# A nanobody against a hydrophobic patch with a charged rim

The site on this carboxypeptidase-like regulatory domain-containing protein from Flavobacteriaceae poses a mixed chemical problem. Nonpolar side chains, many on loops, lie among backbone polar groups and charged residues, so a binder must cover greasy surface while compensating any polar group it takes out of water.

Target sequence: MKNCKKTTLILLILIFQKSFGQENIITGKVVDNQLTELPMALIKCGSKIIDTTDFSGNFKFKLTPEIKKITIEFIGFDSETITISGNCNVIEVVMLESGIYDFVSLKTAERKRNRRRNKLLPKLYAEAYQKKIFRNEKPCW

Starting nanobody (VHH): EVQLVESGGGLVQAGGSLRLSCVASGISIDLKVMAWYRQPPGNERDWVATIDLKKTYYADSVKGRFTVSRDNAKNTLYLQMNSLEPEDTATYYCWDQLREIWGQGTLVTVSS

Predicted structure:
């Protein structure tokens, strides 16, 4: 993907950010719906893998102007798409195991996924914060 | 060159068991996220099971009947399938999440 040229983008970030003395670094953590860390989850920009989570579920990459959203993928889980905003540098994600919407249309699967997300995620994010797994009570993304 | 080769499929009666193997070459499967998928006749591939560094995960349709495991000494991923049903009839594939590589598949046919 031409919007995800990691090597070229790293050089541009360094040049652009010198006047303010700070690199724009995105960090984050990925856990499953039982709040267990998900190692080796894929962090993608388009089809390009830009990072993977480590054994503790943590990821880190340098943000460039061409990275406007990322997708987090793990086999057997619903993917999460995150639009990068200027005030959200720590991305904490609970991923849900895929539900029983195999063999249905893409539109139907999306509706079921959204229902499940709305039902489960607020409680899981609150629990992750209360257990000090996440730093923030609600995702900033 | 990286290859994944599945084996162990065959014809089995309902209620029976099979163990599928996926032998990897060119990479180590240790500390990798690996998965099993299946493709029923005339249908798309469906996720079956995932093994990561900490846990295993299963599709609802196979929970309690199938077990994914690995043997690092043999560089082999296994799928133990118990209490097989005709609906389990499919070509089974292993998958390396990072490399996005499929094997050739092994056919499992479950007769009633």
């Amino acid at each position: 993907m031409k919007n995800c040229k990691k090597t070229t983008l790293i050089l541009l970030i360094l040049i652009f950010q010198k006047s303010f003395g700070q690199e724009n670094i995105i960090t984050g953590k990925v856990v499953d719906n039982q709040l267990t860390e998900l190692p080796m989850a894929l962090i993608k920009c388009g089809s390009k893998i830009i990072d993977t989570t480590d054994f503790s579920g943590n990821f880190k990459f340098k943000l460039t102007p061409e990275i406007k959203k990322i997708t987090i993928e793990f086999i057997g889980f619903d993917s999460e798409t995150i639009t990068i905003s200027g005030n959200c540098n720590v991305i904490e994600v609970v991923m849900l195991e895929s539900g029983i919407y195999d063999f249905v249309s893409l539109k139907t699967a999306e509706r079921k996924r959204n229902r499940r997300r709305n039902k489960l995620l607020p409680k899981l994010y609150a629990e992750a914060y209360q257990k000090k797994i996440f730093r923030n009570e609600k995702p900033c993304w | 060159e990286v290859q994944l080769v599945e084996s162990g499929g065959g014809l089995v009666q309902a209620g029976g068991s099979l163990r599928l193997s996926c032998v990897a070459s060119g990479i180590s499967i240790d500390l990798k996220v690996m998965a099993w998928y299946r493709q029923p006749p005339g249908n798309e591939r469906d996720w079956v099971a995932t093994i990561d560094l900490k846990k295993t995960y299963y599709a609802d349709s196979v929970k309690g009947r199938f077990t994914v495991s690995r043997d690092n000494a043999k560089n082999t991923l296994y799928l133990q399938m118990n209490s097989l049903e005709p609906e389990d009839t499919a070509t089974y594939y292993c998958w390396d999440q990072l490399r996005e590589i499929w094997g050739q598949g092994t056919l499992v046919t479950v007769s009633s």

All structures and binding outcomes here are computed, and none is measured. Residues are numbered sequentially along each chain, not by an antibody scheme. Each design is made from and compared with the current lead, the best design so far.

## The CDR loops on the target surface

The first design is p.Leu31Ile + p.Lys55Met + p.Gln97Tyr. Binder Leu31 grazes target Met40, while binder Lys55 forms a salt bridge with target Asp32 and a hydrogen bond with Gln34. Binder Gln97 hydrogen-bonds to the target backbone at Met40 and Ile75. Introduce these edits and what you get is a steep decline in predicted binding. No reliable pose emerges. Lost polar bonds are a plausible cause, but no single edit can be blamed.

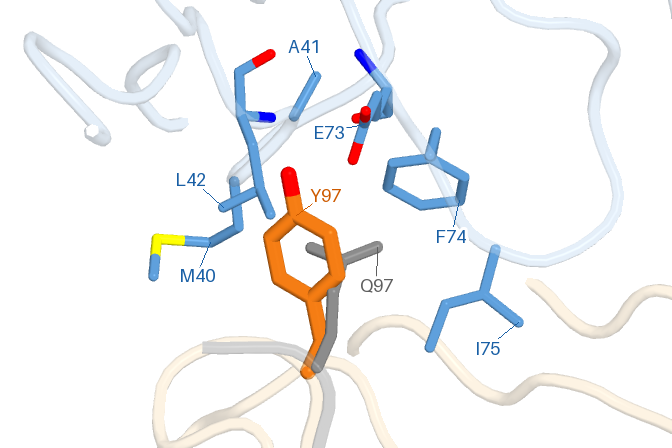
The edit p.Gln97Tyr is overlaid on the earlier pose, with the old side chain gray, the new one orange and target residues, including Met40, Leu42 and Ile75, blue. Dashes in these pictures mark polar contacts in a single prediction; the discussion ignores those that don't recur across predictions.

Next, p.Val33Thr alters a valine resting against target Met40 and Phe74. Think of it as a major downgrade to modelled binding. The binder has no dependable placement. Threonine is close to valine in shape, which suggests that a hydroxyl is unwelcome against these nonpolar groups.

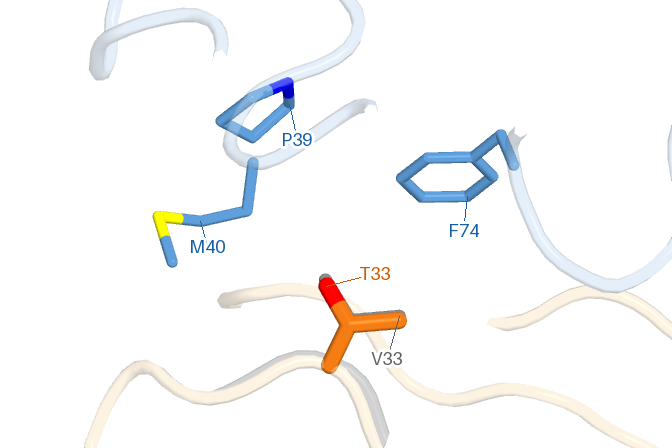
The edit p.Val33Thr is overlaid on the earlier pose near target Met40 and Phe74.

In p.Val33Ile + p.Asp52Pro + p.Tyr57Asn, that valine changes along with binder Asp52, which touches target Pro39 and Phe74, and binder Tyr57, which meets target Phe74, Phe77 and Glu97. The predicted effect on binding is strongly detrimental. The new contacts are uncertain, but reshaping several neighbours of target Phe74 may spoil the fit around its ring.

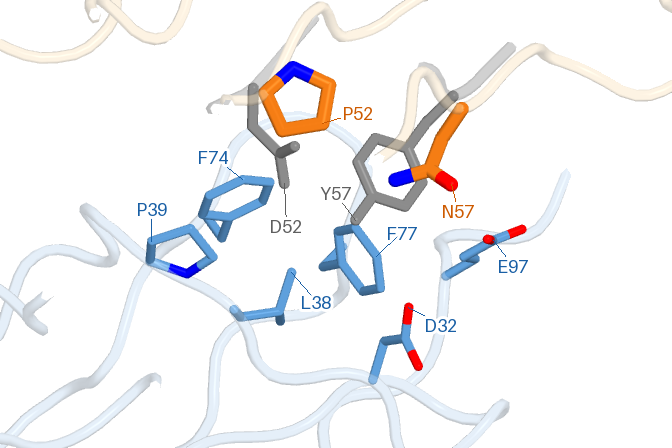
The edits p.Tyr57Asn + p.Asp52Pro appear with target Pro39, Phe74 and Phe77.

The design p.Leu31Asn + p.Lys32Asn + p.Leu53Glu replaces the binder's lightly engaged Leu31, its Lys32, which has no steady partner, and its Leu53, which lies against target Pro39 and Phe55. In this variant, the computed bond with the target is far weaker than in the current lead. With no trustworthy pose, the cause cannot be traced to any one edit.

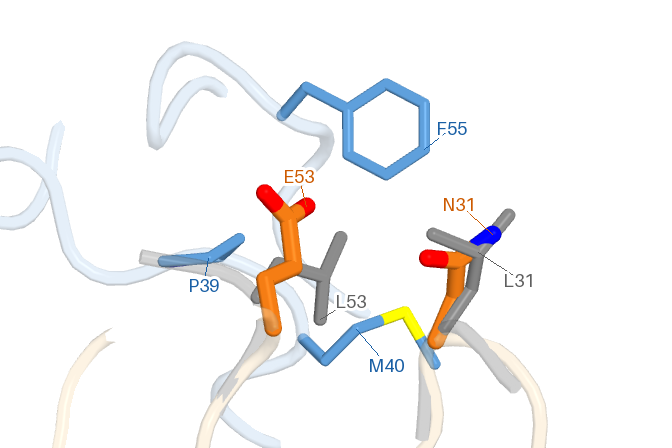
The edits p.Leu53Glu + p.Leu31Asn are overlaid on the earlier pose near target Pro39, Met40 and Phe55.

Binder Lys54 pairs with target Glu37, leans on target Phe55 and hydrogen-bonds to that residue's backbone. Applied to the current lead, p.Lys54Tyr strongly disfavors predicted binding. The complex is poorly defined, perhaps because a neutral ring cannot replace the salt bridge.

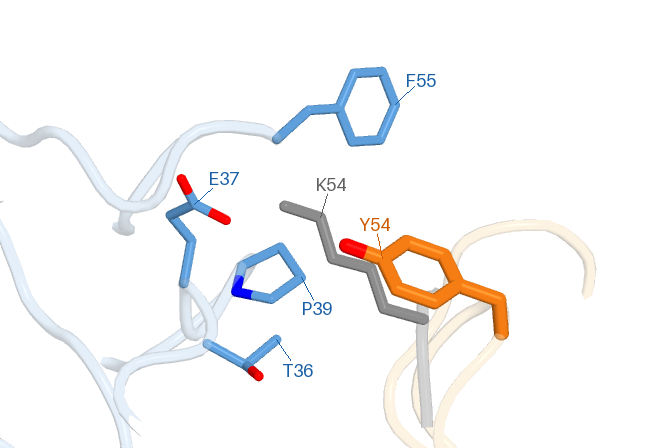
The edit p.Lys54Tyr is overlaid on the earlier pose near target Glu37 and Phe55.

## Around target Phe74 and out to Lys44

The design p.Ala35Gly + p.Asp52Leu + p.Tyr57Pro changes binder Ala35, which touches target Ile75, and two neighbours of target Phe74. Introduce it and what you get is a decline in expected binding. Its pose is unsettled. Glycine and proline may disturb the binder's backbone as well as remove packing surface.

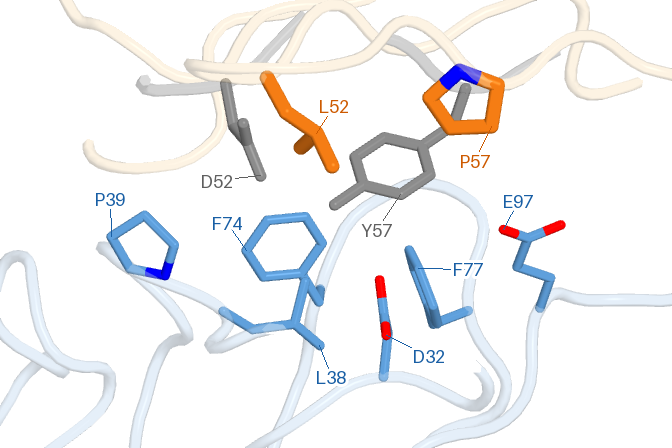
The edits p.Tyr57Pro + p.Asp52Leu appear with target Pro39, Phe74 and Phe77.

The same positions, facing target Ile75 and Phe74, change in p.Ala35Phe + p.Asp52Ser + p.Tyr57Leu. Think of this set as a large predicted downgrade. No convincing complex results. Crowding at binder position 35 and loss of the ring at 57 are possible causes that this design cannot separate.

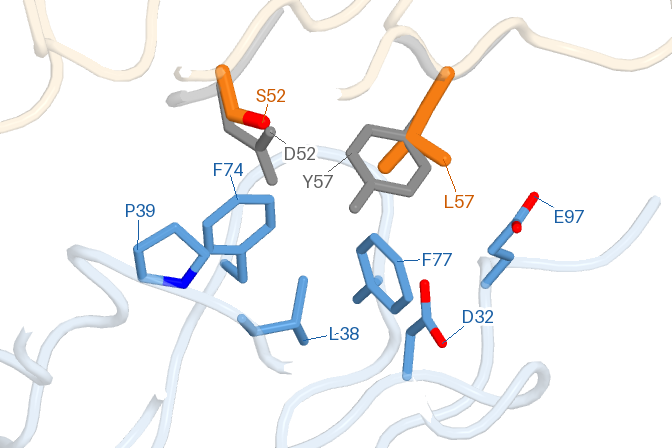
The edits p.Tyr57Leu + p.Asp52Ser are overlaid on the earlier pose near target Pro39, Phe74 and Phe77.

Alone, p.Tyr57Phe removes just the hydroxyl from the side chain beside target Phe74, Phe77 and Glu97. The effect on computed binding is severely detrimental. The binder cannot be placed reliably. The hydroxyl appears to matter, although the starting packing contacts do not explain why.

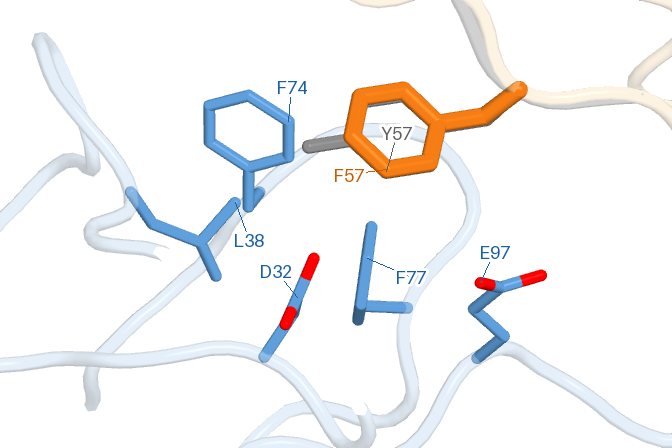
The edit p.Tyr57Phe is overlaid on the earlier pose near target Asp32, Phe74 and Phe77.

In p.Leu31Asn + p.Lys32Leu + p.Glu100Arg, two marginal CDR1 residues change along with binder Glu100, the salt-bridge partner of target Lys44. Here the predicted bond is much weaker than in the current lead. The geometry is unresolved. Arginine may be repelled by the target lysine, but that edit is not tested alone.

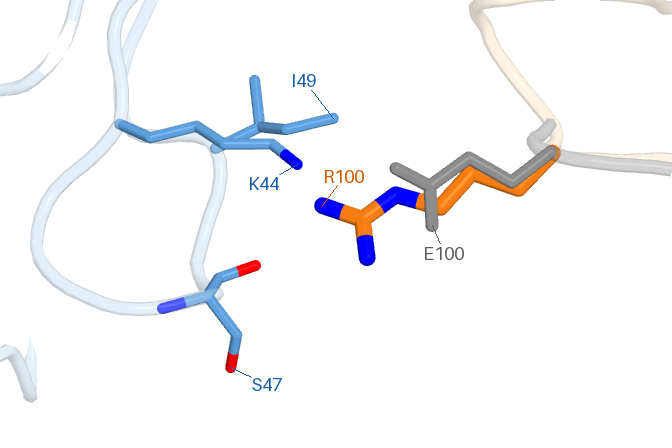
The edit p.Glu100Arg is overlaid on the earlier pose near target Lys44 and Ile49.

The edit p.Asp52Lys lengthens the side chain against target Pro39 and Phe74 and reverses its charge. Applied to the current lead, it heavily disfavors modelled binding. No clear pose remains, and a long, charged group probably fits poorly by those nonpolar rings.

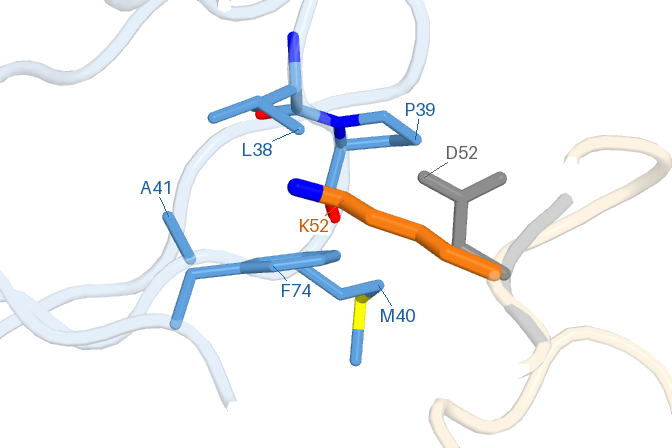
The edit p.Asp52Lys is overlaid on the earlier pose near target Pro39 and Phe74.

At the same contact, p.Asp52Ser supplies a small, neutral residue. Introduce it and what you get is a large improvement in predicted binding, making this the current lead. Binder Ser52 touches target Phe74, while binder Lys54 and Tyr57 gain packing against target Pro39 and Asp32, respectively. Serine likely avoids the cost of burying a charge and lets CDR2 settle. Its earlier appearance with p.Ala35Phe + p.Tyr57Leu shows how companions can mask a useful edit.

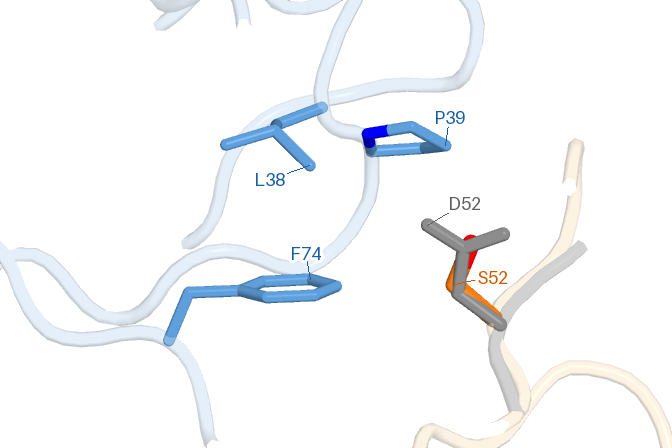
The edit p.Asp52Ser appears with target Leu38, Pro39 and Phe74.

## The rim at target Phe55

Next comes p.Leu53Ile + p.Tyr58Ser + p.Glu100Gly. Binder Leu53 now touches target Pro39, Met40 and Phe55, binder Tyr58 brushes target Glu97, and binder Glu100 pairs with target Lys44. Think of the set as roughly neutral for predicted binding, so the current lead stands. Binder Ile53 keeps target Pro39 and Phe55, binder Ser58 remains marginal, and the glycine has no steady contact. The salt bridge seems dispensable, unless the other edits offset its loss.

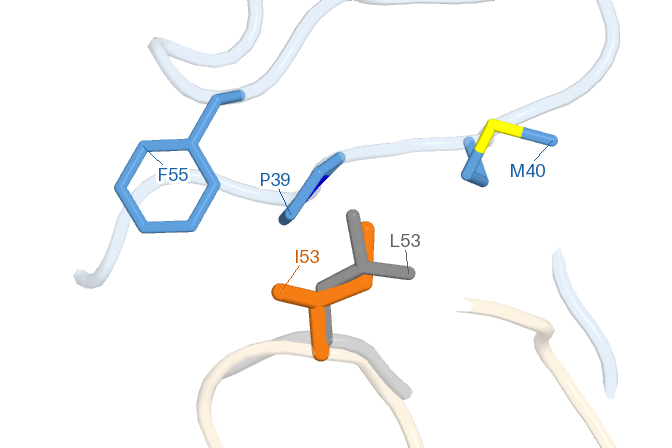
The edit p.Leu53Ile appears with target Pro39, Met40 and Phe55.

The edit p.Lys54Arg exchanges the cation that engages target Glu37 and the Phe55 backbone. Its computed effect on binding is about neutral, and it is not kept. Arginine reproduces the salt bridge, hydrogen bond and packing, suggesting that either flexible, positive side chain serves.

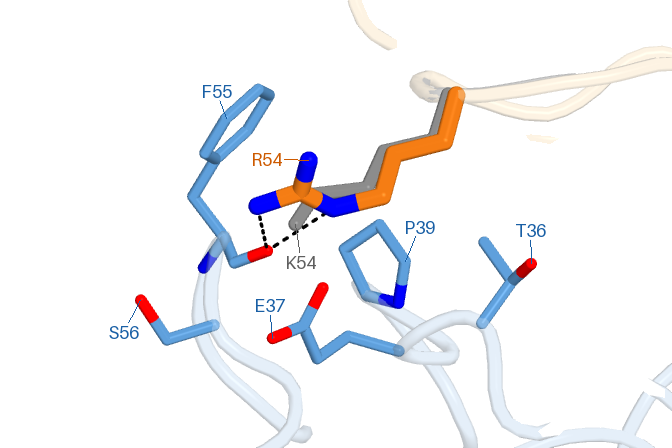
The edit p.Lys54Arg appears with target Thr36, Glu37, Pro39 and Phe55.

On its own, p.Leu53Glu puts an acid where leucine meets target Pro39, Met40 and Phe55. In this variant, the predicted bond is stronger than in the current lead, which it replaces. The glutamate retains only the contact with target Phe55, so contacts do not explain the gain. Its methylenes may rest on the ring while its carboxylate stays in water.

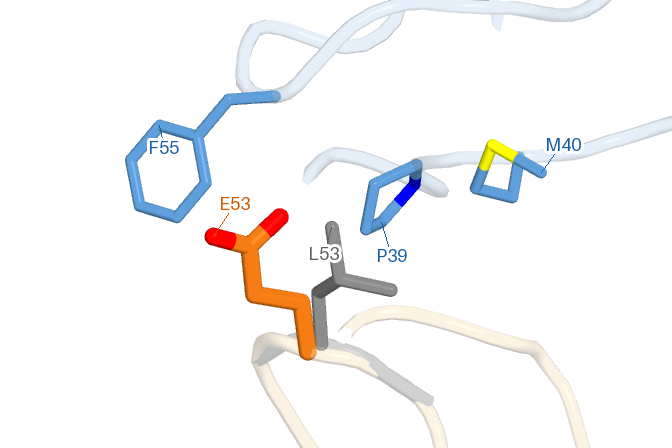
The edit p.Leu53Glu appears with target Pro39, Met40 and Phe55.

## The surface at target Ile75 and Met40

In p.Leu31Asn + p.Lys32Leu + p.Trp95Ile, the two old CDR1 residues skim target Met40, and binder Trp95 sits against target Ile75. Applied to the current lead, the set favors predicted binding and is carried forward. The new residues keep those same contacts. Binder Ser52 gains target Pro39, binder Trp47 loses target Ile75, and binder Lys63 loses a salt bridge to target Glu97. A smaller hydrophobe at 95 may seat better, but the credit cannot be divided.

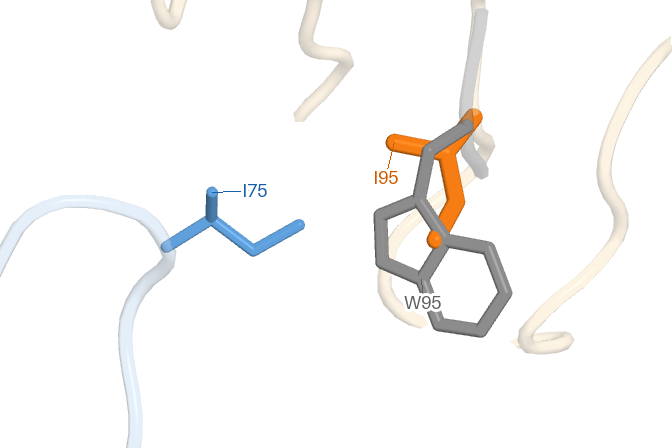
The edit p.Trp95Ile appears with target Ile75.

Next is p.Val33Ile + p.Thr50Ile + p.Tyr57Phe. All three old residues touch target Phe74. Binder Thr50 also hydrogen-bonds to the target Ile75 backbone, and binder Tyr57 now does so to target Asp32. The modelled effect on binding is strongly detrimental. No credible pose is found. Neither hydrogen bond can survive these edits, a likely cost that agrees with the result for p.Tyr57Phe alone, and added bulk may contribute.

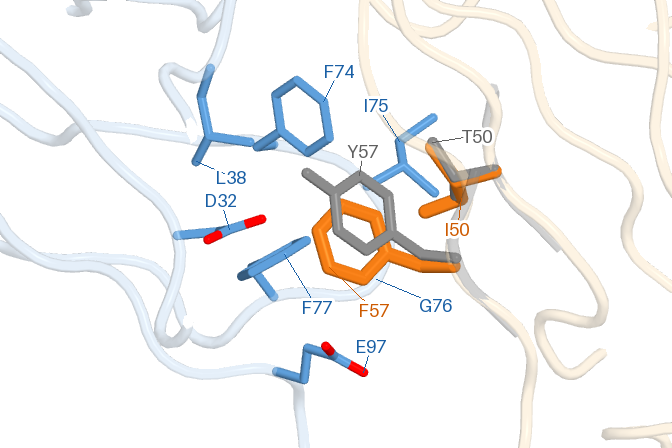
The edits p.Tyr57Phe + p.Thr50Ile are overlaid on the earlier pose near target Asp32, Phe74 and Ile75.

The edit p.Leu32Phe enlarges a residue that only just reaches target Met40. In this variant, the expected bond is about as strong as in the current lead, which stays. The new ring lies against target Met40, binder Tyr57 gains target Glu97, and binder Leu98 gains target Leu42 and Ile49. Extra contacts evidently need not improve the prediction.

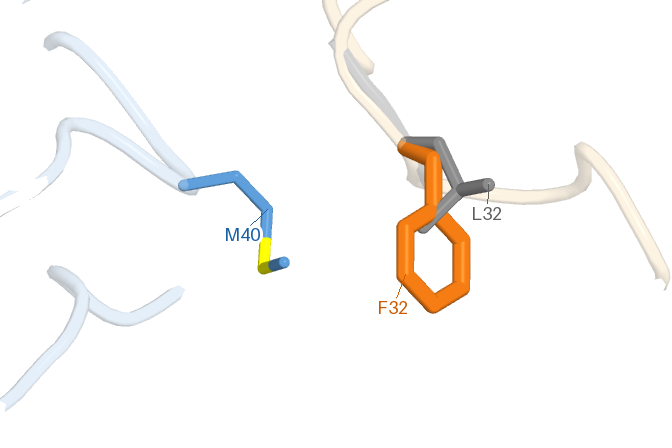
The edit p.Leu32Phe appears with target Met40.

## The whole interface

The best design overall carries p.Leu31Asn + p.Lys32Leu + p.Asp52Ser + p.Leu53Glu + p.Trp95Ile. It is predicted to bind far better than the start, through a confidently modelled interface.

Final sequence: EVQLVESGGGLVQAGGSLRLSCVASGISIDNLVMAWYRQPPGNERDWVATISEKKTYYADSVKGRFTVSRDNAKNTLYLQMNSLEPEDTATYYCIDQLREIWGQGTLVTVSS

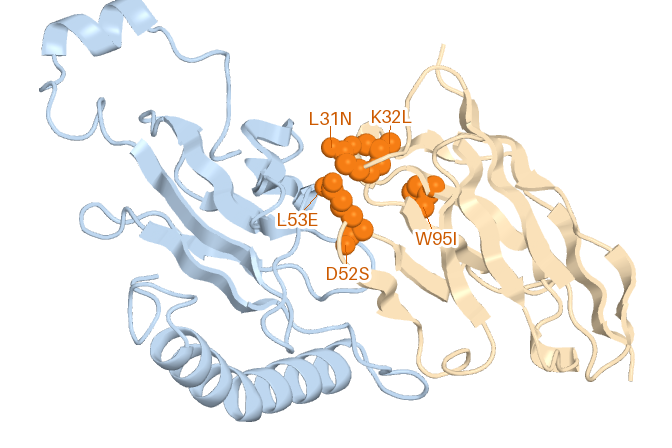
The whole final complex shows the target in pale blue, the binder in pale orange and side chains that differ from the start as orange spheres.

The predictions favor close, mostly nonpolar cover for target Met40, Phe74 and Ile75, supplied by binder Val33, Ala35, Tyr37 and Ile95, with binder Thr50 and Gln97 bonding to the target backbone. In CDR2 they favor a small, neutral serine at 52, glutamate over leucine at 53 once that serine is present, and lysine or arginine at 54 for target Glu37. Binder Lys55 and the hydroxyl of Tyr57 provide polar partners for target Asp32.

They argue most clearly against threonine at binder position 33, a charge at 52, tyrosine at 54 and loss of the hydroxyl at 57. Warnings against changing binder positions 35, 50, 55 and 97, or placing arginine at 100, are less certain because they rest only on combined edits.